# Nanobody mutations against glutamate--tRNA ligase

The target is glutamate--tRNA ligase from Alphaproteobacteria.

Target sequence: MTPVIEDAAFAAAALELLPETIDADAWSAWTSAVKDKTGAKGKGLFMPLRLILTGQAHGPDMAAMIPLIGRERMIQRLKGETA

Starting nanobody, numbered sequentially along the chain: QVQLQESGGGLVQAGGSLRLSCAGSGRMSSIDVMAWFRQAPGKEREFVSSIIWGNGKTVYRDSVKGRFTIARDNAANAVYLQMNSLKPEDTAVYYCAAAEFRTIQIYWGQGTQVTVSS

Computed backbone of the complex, before any changes:
Amino acid sequence: MTPVIEDAAFAAAALELLPETIDADAWSAWTSAVKDKTGAKGKGLFMPLRLILTGQAHGPDMAAMIPLIGRERMIQRLKGETA
Amino acid sequence: QVQLQESGGGLVQAGGSLRLSCAGSGRMSSIDVMAWFRQAPGKEREFVSSIIWGNGKTVYRDSVKGRFTIARDNAANAVYLQMNSLKPEDTAVYYCAAAEFRTIQIYWGQGTQVTVSS
């Protein structure tokens, strides 16, 4: 599915801050870092990341989903590439 | 559309080994990755290991690298988790998961208890 990127600067910041290991703690650590860098919070933080990573406005818990998606695919999607 | 059934849990002494199995049924041809998660009492469910169905690439959480091995059996639609050098902190309910990327779906098993006594 094609990533949905509504704010290219936000996606670039999120890519820059992506943890090197996508484990169980990665979602919490990553979203916290993106919040601190961009000032986004709540739906303004989590929904844009979900749309980039899945192309969908709803779905499974992202903390469980991102280790299954994997770091390489997440990088591609944050760059706007279908993966 | 996909059903997962775990087995192989139990009580084991620290330093011991267990092998978990997860049998999949239903539309397994649509599954892109299978994985193990675990949840200890009072904690959030955490990722343990995954294997990409198509190419066999594996990922492990740091705390289990070198001790746990995930393996697949494509003909049986199954994955296994060989757990060696078990520690009390490995005590948890272990869940099998399967994900379909096209539809952004995660399927979960019901879990199997692993208890490691010191």
């Amino acid at each position: 599915m094609t990533p949905v990127i509504e704010d290219a600067a936000f996606a670039a910041a999120a890519l820059e801050l992506l943890p090197e290991t996508i484990d169980a703690d990665a979602w919490s650590a990553w979203t916290s870092a993106v919040k601190d860098k961009t000032g986004a919070k709540g739906k303004g933080l989590f929904m844009p990341l979900r749309l980039i990573l899945t192309g969908q406005a709803h779905g499974p818990d992202m903390a469980a989903m991102i280790p299954l998606i994997g770091r390489e695919r997440m990088i591609q999607r944050l760059k706007g590439e279908t993966a | 559309q996909v059903q997962l059934q775990e087995s192989g849990g139990g009580l084991v002494q620290a330093g011991g080994s267990l092998r978990l199995s997860c049998a999949g049924s239903g539309r397994m041809s649509s599954i892109d990755v299978m994985a193990w998660f675990r949840q200890a009492p009072g904690k959030e469910r955490e990722f343990v290991s995954s294997i990409i169905w198509g190419n066999g690439k594996t990922v492990y959480r740091d705390s289990v690298k070198g001790r746990f091995t995930i393996a697949r059996d494509n003909a049986a639609n199954a994955v296994y988790l060989q757990m060696n050098s078990l520690k009390p902190e490995d005590t948890a309910v272990y869940y099998c998961a399967a994900a379909e990327f096209r539809t952004i779906q995660i399927y979960w098993g019901q879990g199997t208890q692993v208890t490691v006594s010191s």

All structures and binding effects described here are computed, not measured.

## Step 1: I104F

The binder carrying I104F, in CDR3, is predicted to outperform the starting design and becomes the incumbent. Ile104 lies against target Thr54, Gln56, Pro60 and Met65. Phe104 keeps Thr54 and Met65 and exchanges the others for Met1, Ile69 and Arg77, which suggests that the larger ring reaches nonpolar surface that isoleucine misses. Elsewhere, binder Thr103 gains a backbone hydrogen bond to target Gln56, while binder Ala99 and Phe101 lose touch with target Leu68 and Met65, respectively.

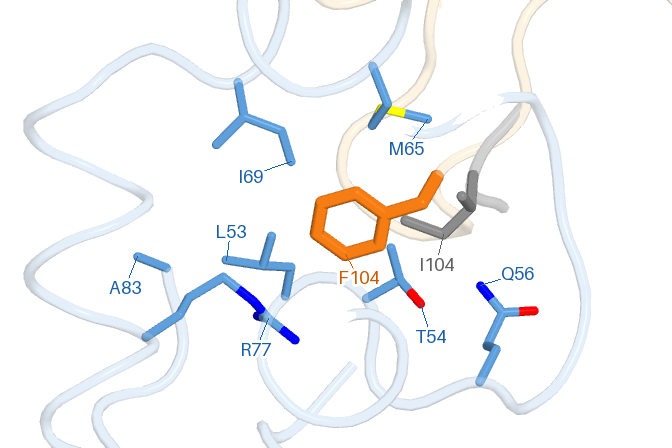
I104F, with the old side chain in gray, the new one in orange and target residues, including Thr54, Met65, Ile69 and Arg77, in blue. Here and below, any dashes link polar atoms that lie close in one sampled model; the text goes by what most predictions agree on, which may be fewer bonds.

## Step 2: I106F

Predicted binding strength for the I106F variant is far lower than for the incumbent, so Ile106 stays. This CDR3 residue rests on a hydrophobic patch formed by target Pro60, Ala64, Met65 and Leu68. The variant cannot be placed reliably on the target, leaving its contacts unknown. A rigid ring may be too bulky for a space that isoleucine already fills.

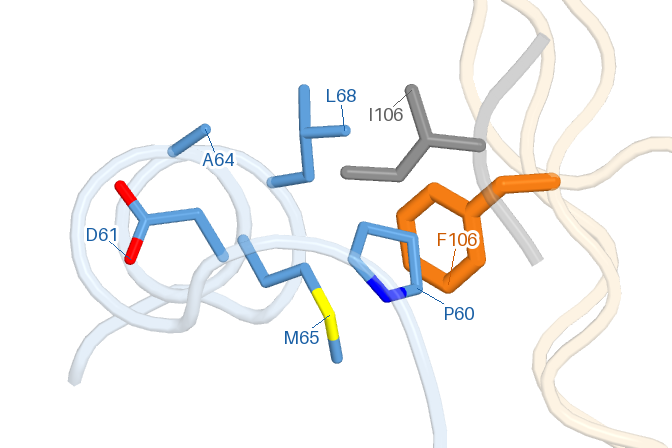
I106F beside target Pro60, Asp61, Ala64, Met65 and Leu68.

## Step 3: F101Y

The computed effect of F101Y on binding is roughly neutral, and the incumbent is unchanged. Binder Phe101, in CDR3, contacts target Leu68, Ile69 and Arg73. Tyrosine preserves these contacts and adds a hydrogen bond to the Leu68 backbone, and binder Ala99 also regains Leu68. The new bond may only repay the cost of taking the hydroxyl out of water.

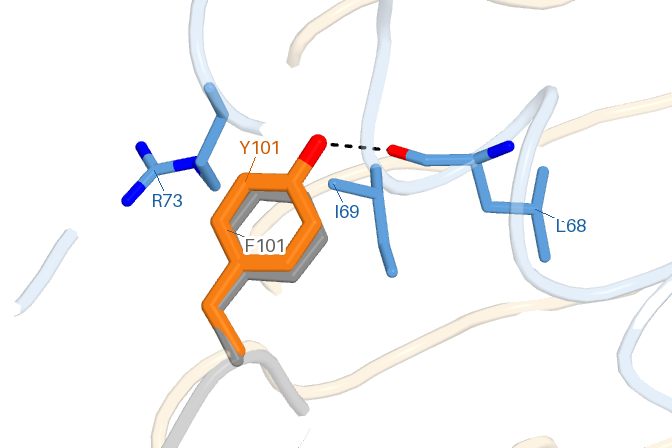
F101Y beside target Leu68, Ile69 and Arg73.

## Step 4: F104S

With F104S, the binder is predicted to fall far short of the incumbent. The Phe104 ring touches target Met1, Thr54, Met65, Ile69 and Arg77, whereas the serine variant has no well-defined binding mode. Serine is probably too short and polar to cover this surface.

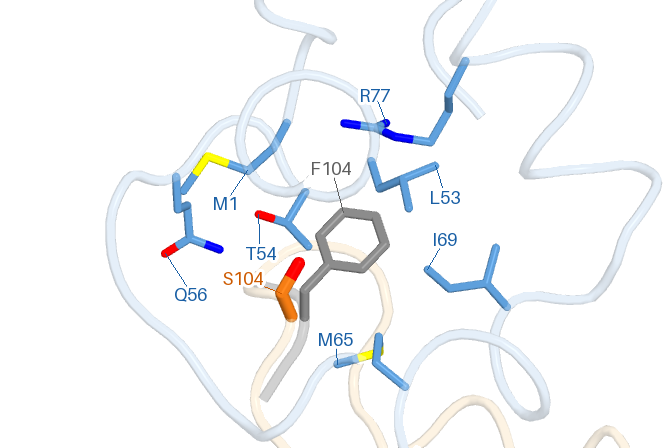
F104S overlaid on the incumbent's pose, with target Met1, Thr54, Met65, Ile69 and Arg77.

## Step 5: F104Q

Modelled binding for the F104Q variant is much weaker than for the incumbent. Glutamine is longer than serine, but it would bring a polar amide to where the ring meets target Met65 and Ile69. That mismatch is an inference, since the structure of the variant complex is uncertain.

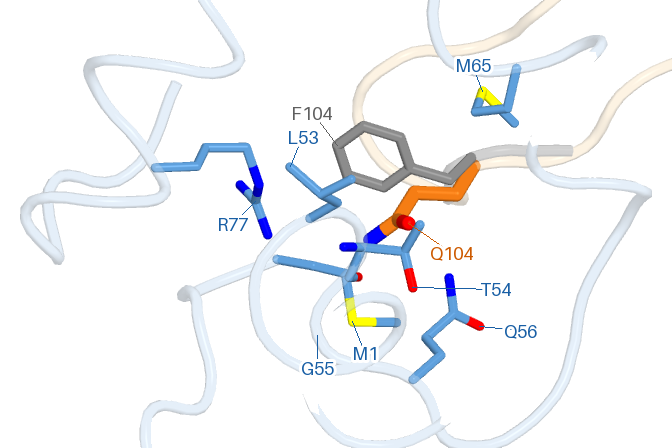
F104Q overlaid on the incumbent's pose, with target Thr54, Gln56, Met65 and Arg77.

## Step 6: F104H

The predicted effect of F104H is strongly negative, and Phe104 is retained. Histidine offers a flat aromatic ring, yet no dependable arrangement replaces the phenylalanine contacts. Its ring is smaller and more polar, so aromatic character alone appears insufficient beside target Met65 and Ile69.

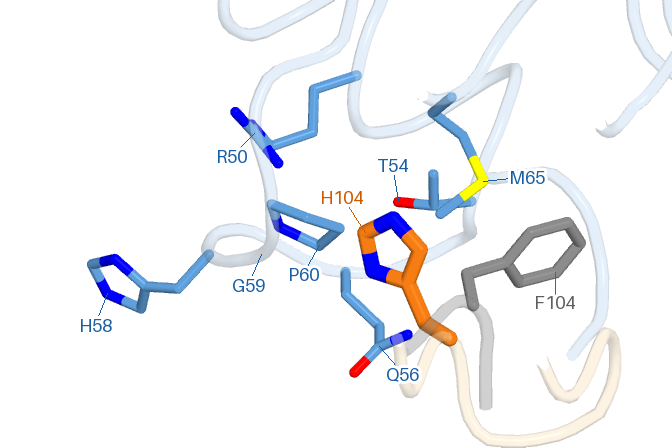
F104H overlaid on the incumbent's pose, with target Thr54, Gln56, His58, Pro60 and Met65.

## Step 7: F101L

The binder carrying F101L is expected to bind better than the incumbent, and the mutation is carried forward with I104F. Leu101 keeps the contacts with target Ile69 and Arg73 but gives up Leu68, which binder Ala99 now touches again. The Ala99 contact also returns with F101Y, without benefit, so it is unlikely to explain the gain alone. Leucine may simply fit this site more comfortably than a ring.

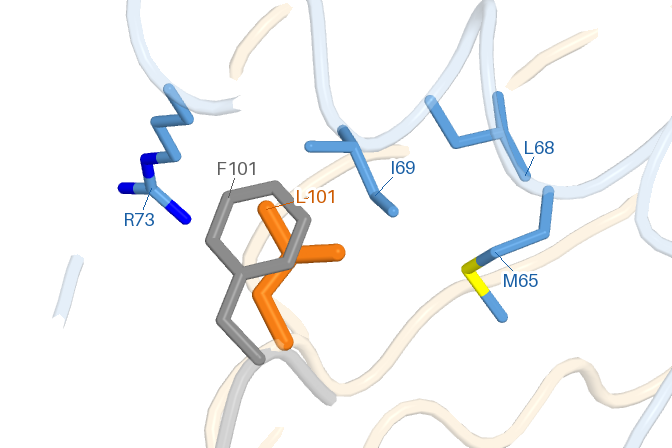
F101L beside target Met65, Leu68, Ile69 and Arg73.

## Step 8: L101I

Computed binding strength for the L101I variant is far below the incumbent's, so Leu101 stays. Leucine reaches both Ile69 and Arg73 on the target, while isoleucine retains only Arg73. These side chains are equal in size and similarly hydrophobic, which points to shape. Branching next to the backbone may keep isoleucine from extending toward Ile69.

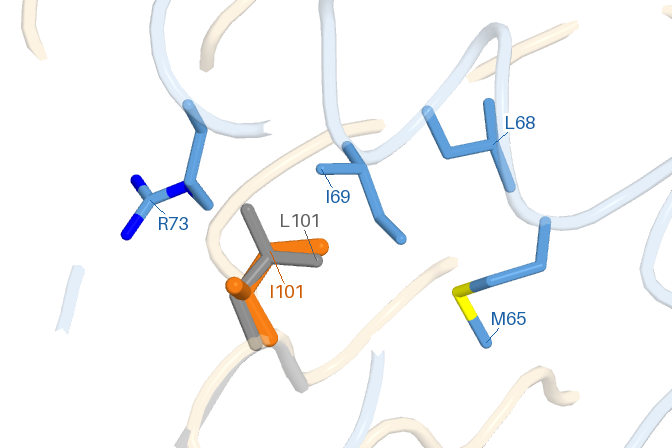
L101I beside target Met65, Leu68, Ile69 and Arg73.

## Step 9: I106F

The modelled effect of I106F, now made alongside binder Leu101, is again strongly negative. Ile106 still sits against target Pro60, Ala64, Met65 and Leu68, and the variant again lacks a trustworthy placement. A smaller residue at binder position 101 apparently does not make room for a ring at 106.

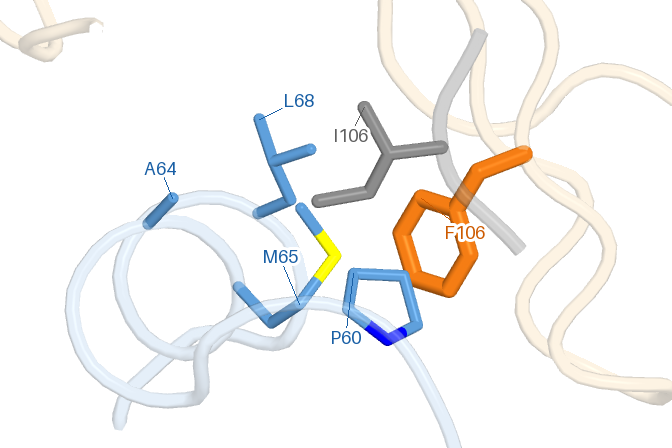
I106F beside target Pro60, Ala64, Met65 and Leu68.

## Step 10: F104S

Carrying F104S on the Leu101 background, the binder is predicted to underperform the incumbent by a wide margin. In this incumbent, Phe104 contacts target Thr54, Met65, Ile69 and Arg77. Serine once more leaves the complex unresolved, suggesting that Leu101 cannot compensate for the missing ring.

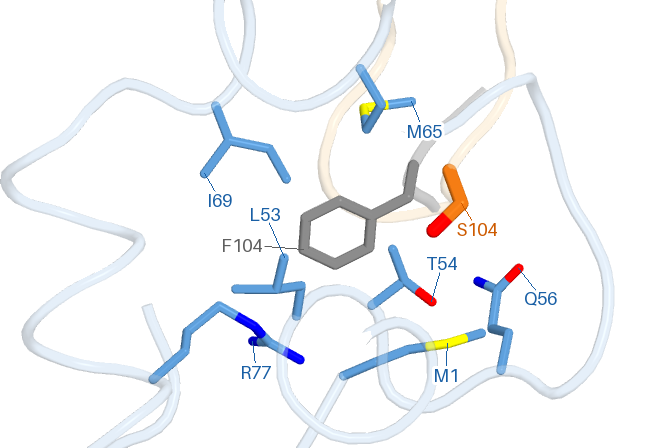
F104S overlaid on the incumbent's pose, with target Thr54, Met65, Ile69 and Arg77.

## Step 11: F104A

Binding of the F104A variant is predicted to be far weaker than that of the incumbent. Alanine is nonpolar, but its methyl group is unlikely to span the surface from target Thr54 to Ile69, and no clear binding geometry emerges. The losses at this position therefore seem to involve more than added polarity.

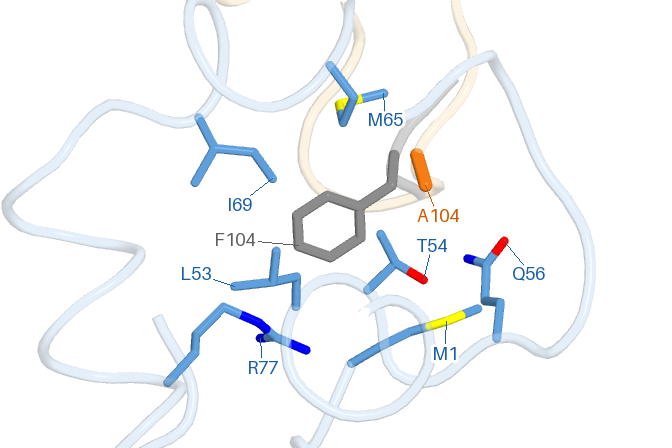
F104A overlaid on the incumbent's pose, with target Thr54, Met65, Ile69 and Arg77.

## Step 12: L101A

The expected effect of L101A on binding is large and negative. The mutation removes the branched end of the side chain that meets target Ile69 and Arg73, and the binder's position becomes uncertain. Together with L101I, this suggests that binder position 101 needs enough reach to touch Ile69, as leucine, phenylalanine and tyrosine all do.

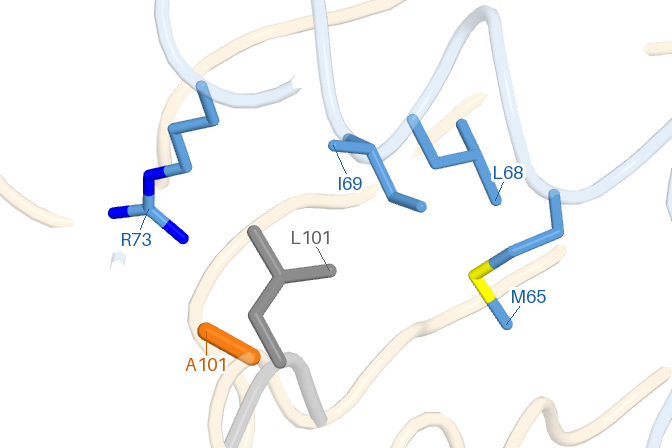
L101A overlaid on the incumbent's pose, with target Met65, Leu68, Ile69 and Arg73.

## Step 13: F104E

The binder with F104E is computed to bind far less well than the incumbent. Glutamate could in principle pair with target Arg77, which Phe104 touches, but no reliable structure supports such a salt bridge. Burying a charge near target Met65 and Ile69 probably costs more than the pairing could return.

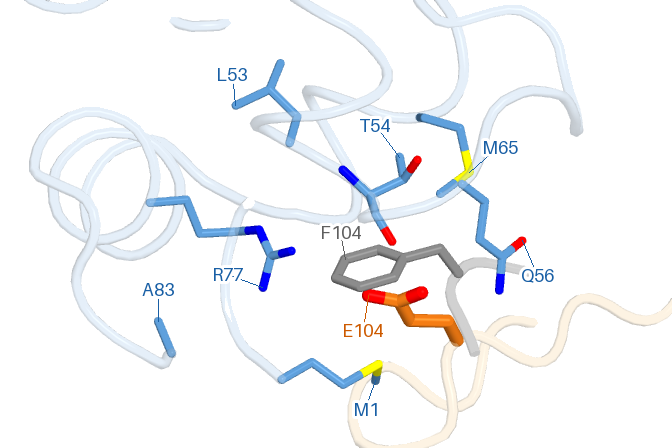
F104E beside target Leu53, Thr54, Gln56, Met65 and Arg77.

## Step 14: F104T

Predicted affinity for the F104T variant is much lower than for the incumbent. Its contacts cannot be assigned with confidence. Threonine branches like the original isoleucine but is smaller and carries a hydroxyl, so it likely replaces little of the ring's packing against target Met65 and Ile69.

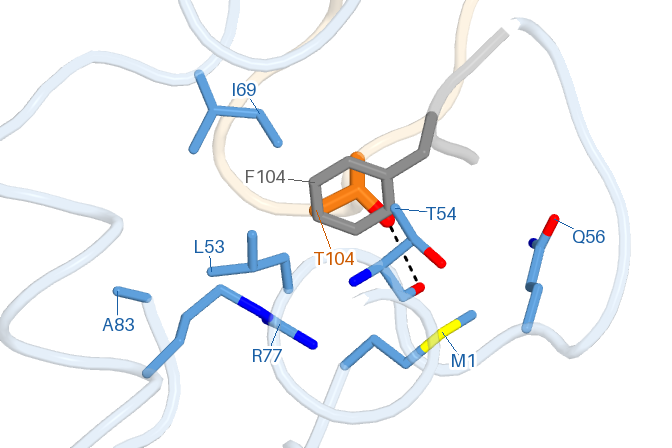
F104T beside target Leu53, Thr54, Gln56, Ile69 and Arg77.

## Step 15: F104L

The computed effect of F104L is strongly negative. Although leucine is sizeable and hydrophobic, the ring's contacts with target Thr54, Met65, Ile69 and Arg77 give way to a poorly defined complex. The breadth and flatness of phenylalanine may matter here. The starting design does dock with isoleucine at this position, and the contacts do not explain why leucine differs.

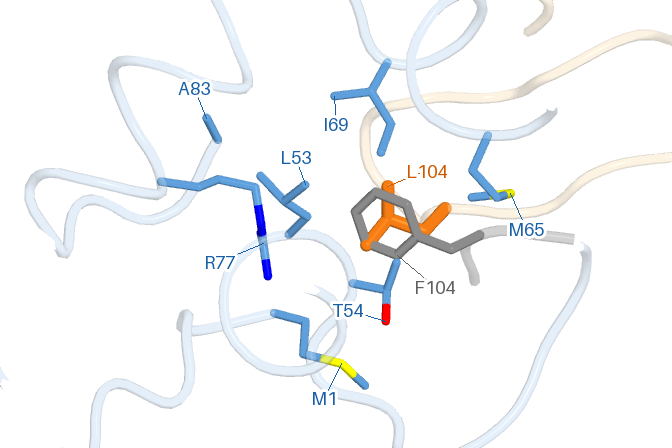
F104L beside target Thr54, Met65, Ile69 and Arg77.

## Step 16: F104G

The binder carrying F104G is predicted to trail far behind the incumbent, which keeps Phe104. Glycine leaves no side chain to meet target Met65 and Ile69, and the variant has no convincing orientation on the target. Added flexibility in CDR3 may compound the lost packing.

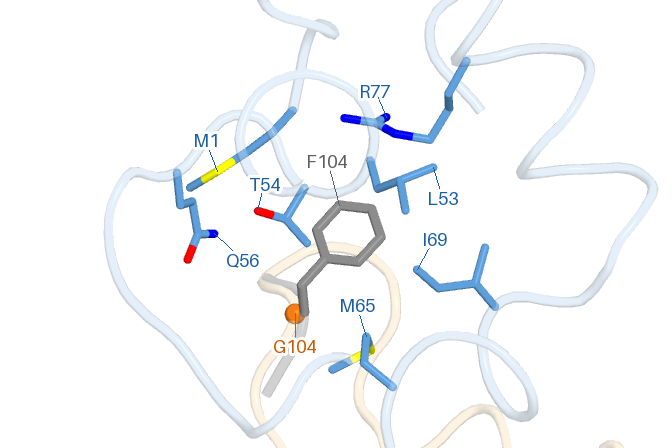
F104G overlaid on the incumbent's pose, with target Thr54, Met65, Ile69 and Arg77.

## Step 17: I52E

Modelled binding strength for the I52E variant is higher than for the incumbent, and the mutation is kept. Binder Ile52, in CDR2, makes no consistent contact with the target, whereas Glu52 forms a salt bridge with target Arg73. The gain plausibly comes from giving an idle position a complementary charge, next to the existing bridge between binder Lys57 and target Glu72.

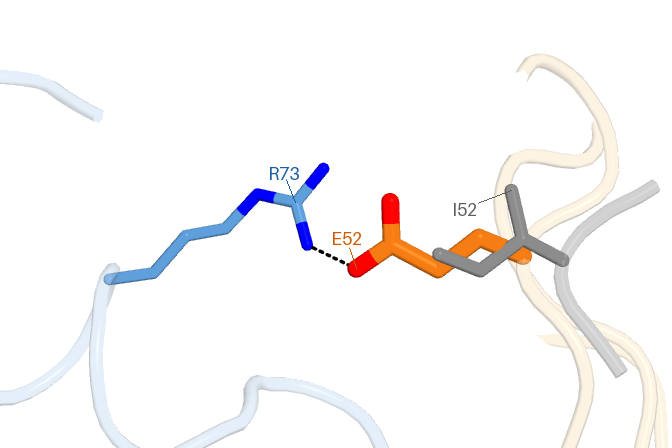
I52E beside target Arg73.

## The design with I52E, F101L and I104F

The best design overall combines I52E, F101L and I104F. It is predicted to bind far better than the starting nanobody, and its interface is modelled with confidence.

Final sequence: QVQLQESGGGLVQAGGSLRLSCAGSGRMSSIDVMAWFRQAPGKEREFVSSIEWGNGKTVYRDSVKGRFTIARDNAANAVYLQMNSLKPEDTAVYYCAAAELRTFQIYWGQGTQVTVSS

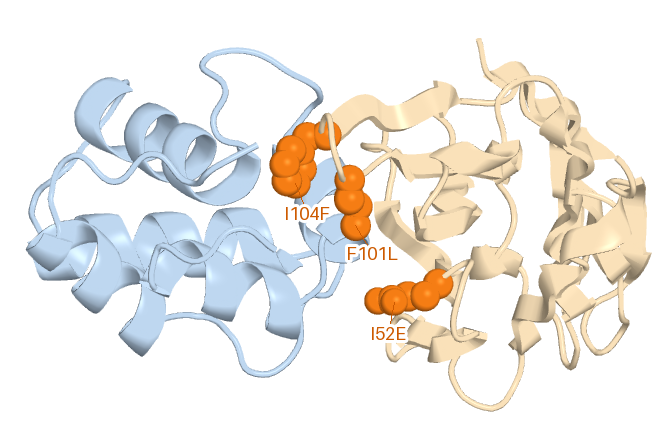
The whole final complex, with the target in pale blue, the binder in pale orange and the side chains changed by I52E, F101L and I104F as orange spheres.

## What this target wants from a binder

The predictions favor closely fitted hydrophobic side chains in CDR3, covering the target surface around Met65, Leu68 and Ile69. Binder position 104 does best with phenylalanine, which extends from target Thr54 and Met65 to Ile69 and Arg77. Position 101 does best with leucine against target Ile69 and Arg73, although phenylalanine and tyrosine are tolerated. Position 106 favors isoleucine over phenylalanine, the only alternative tried, on target Pro60, Ala64, Met65 and Leu68.

Around this core, the favored design pairs opposite charges: binder Glu52 with target Arg73, and binder Lys57 with target Glu72. Binder Phe37, Phe47, Ala99 and Trp108 together cover target Ala64, Pro67 and Leu68, and binder Thr103 makes a backbone hydrogen bond to target Gln56. Of these surrounding positions, only 52 is tested by mutation.

The predictions disfavor small, polar or charged residues at binder position 104, and even leucine there. They also disfavor alanine or isoleucine at 101 and phenylalanine at 106. Side-chain shape thus appears to matter as much as hydrophobicity in the core, while added charge is best placed outside it, facing an opposite charge on the target.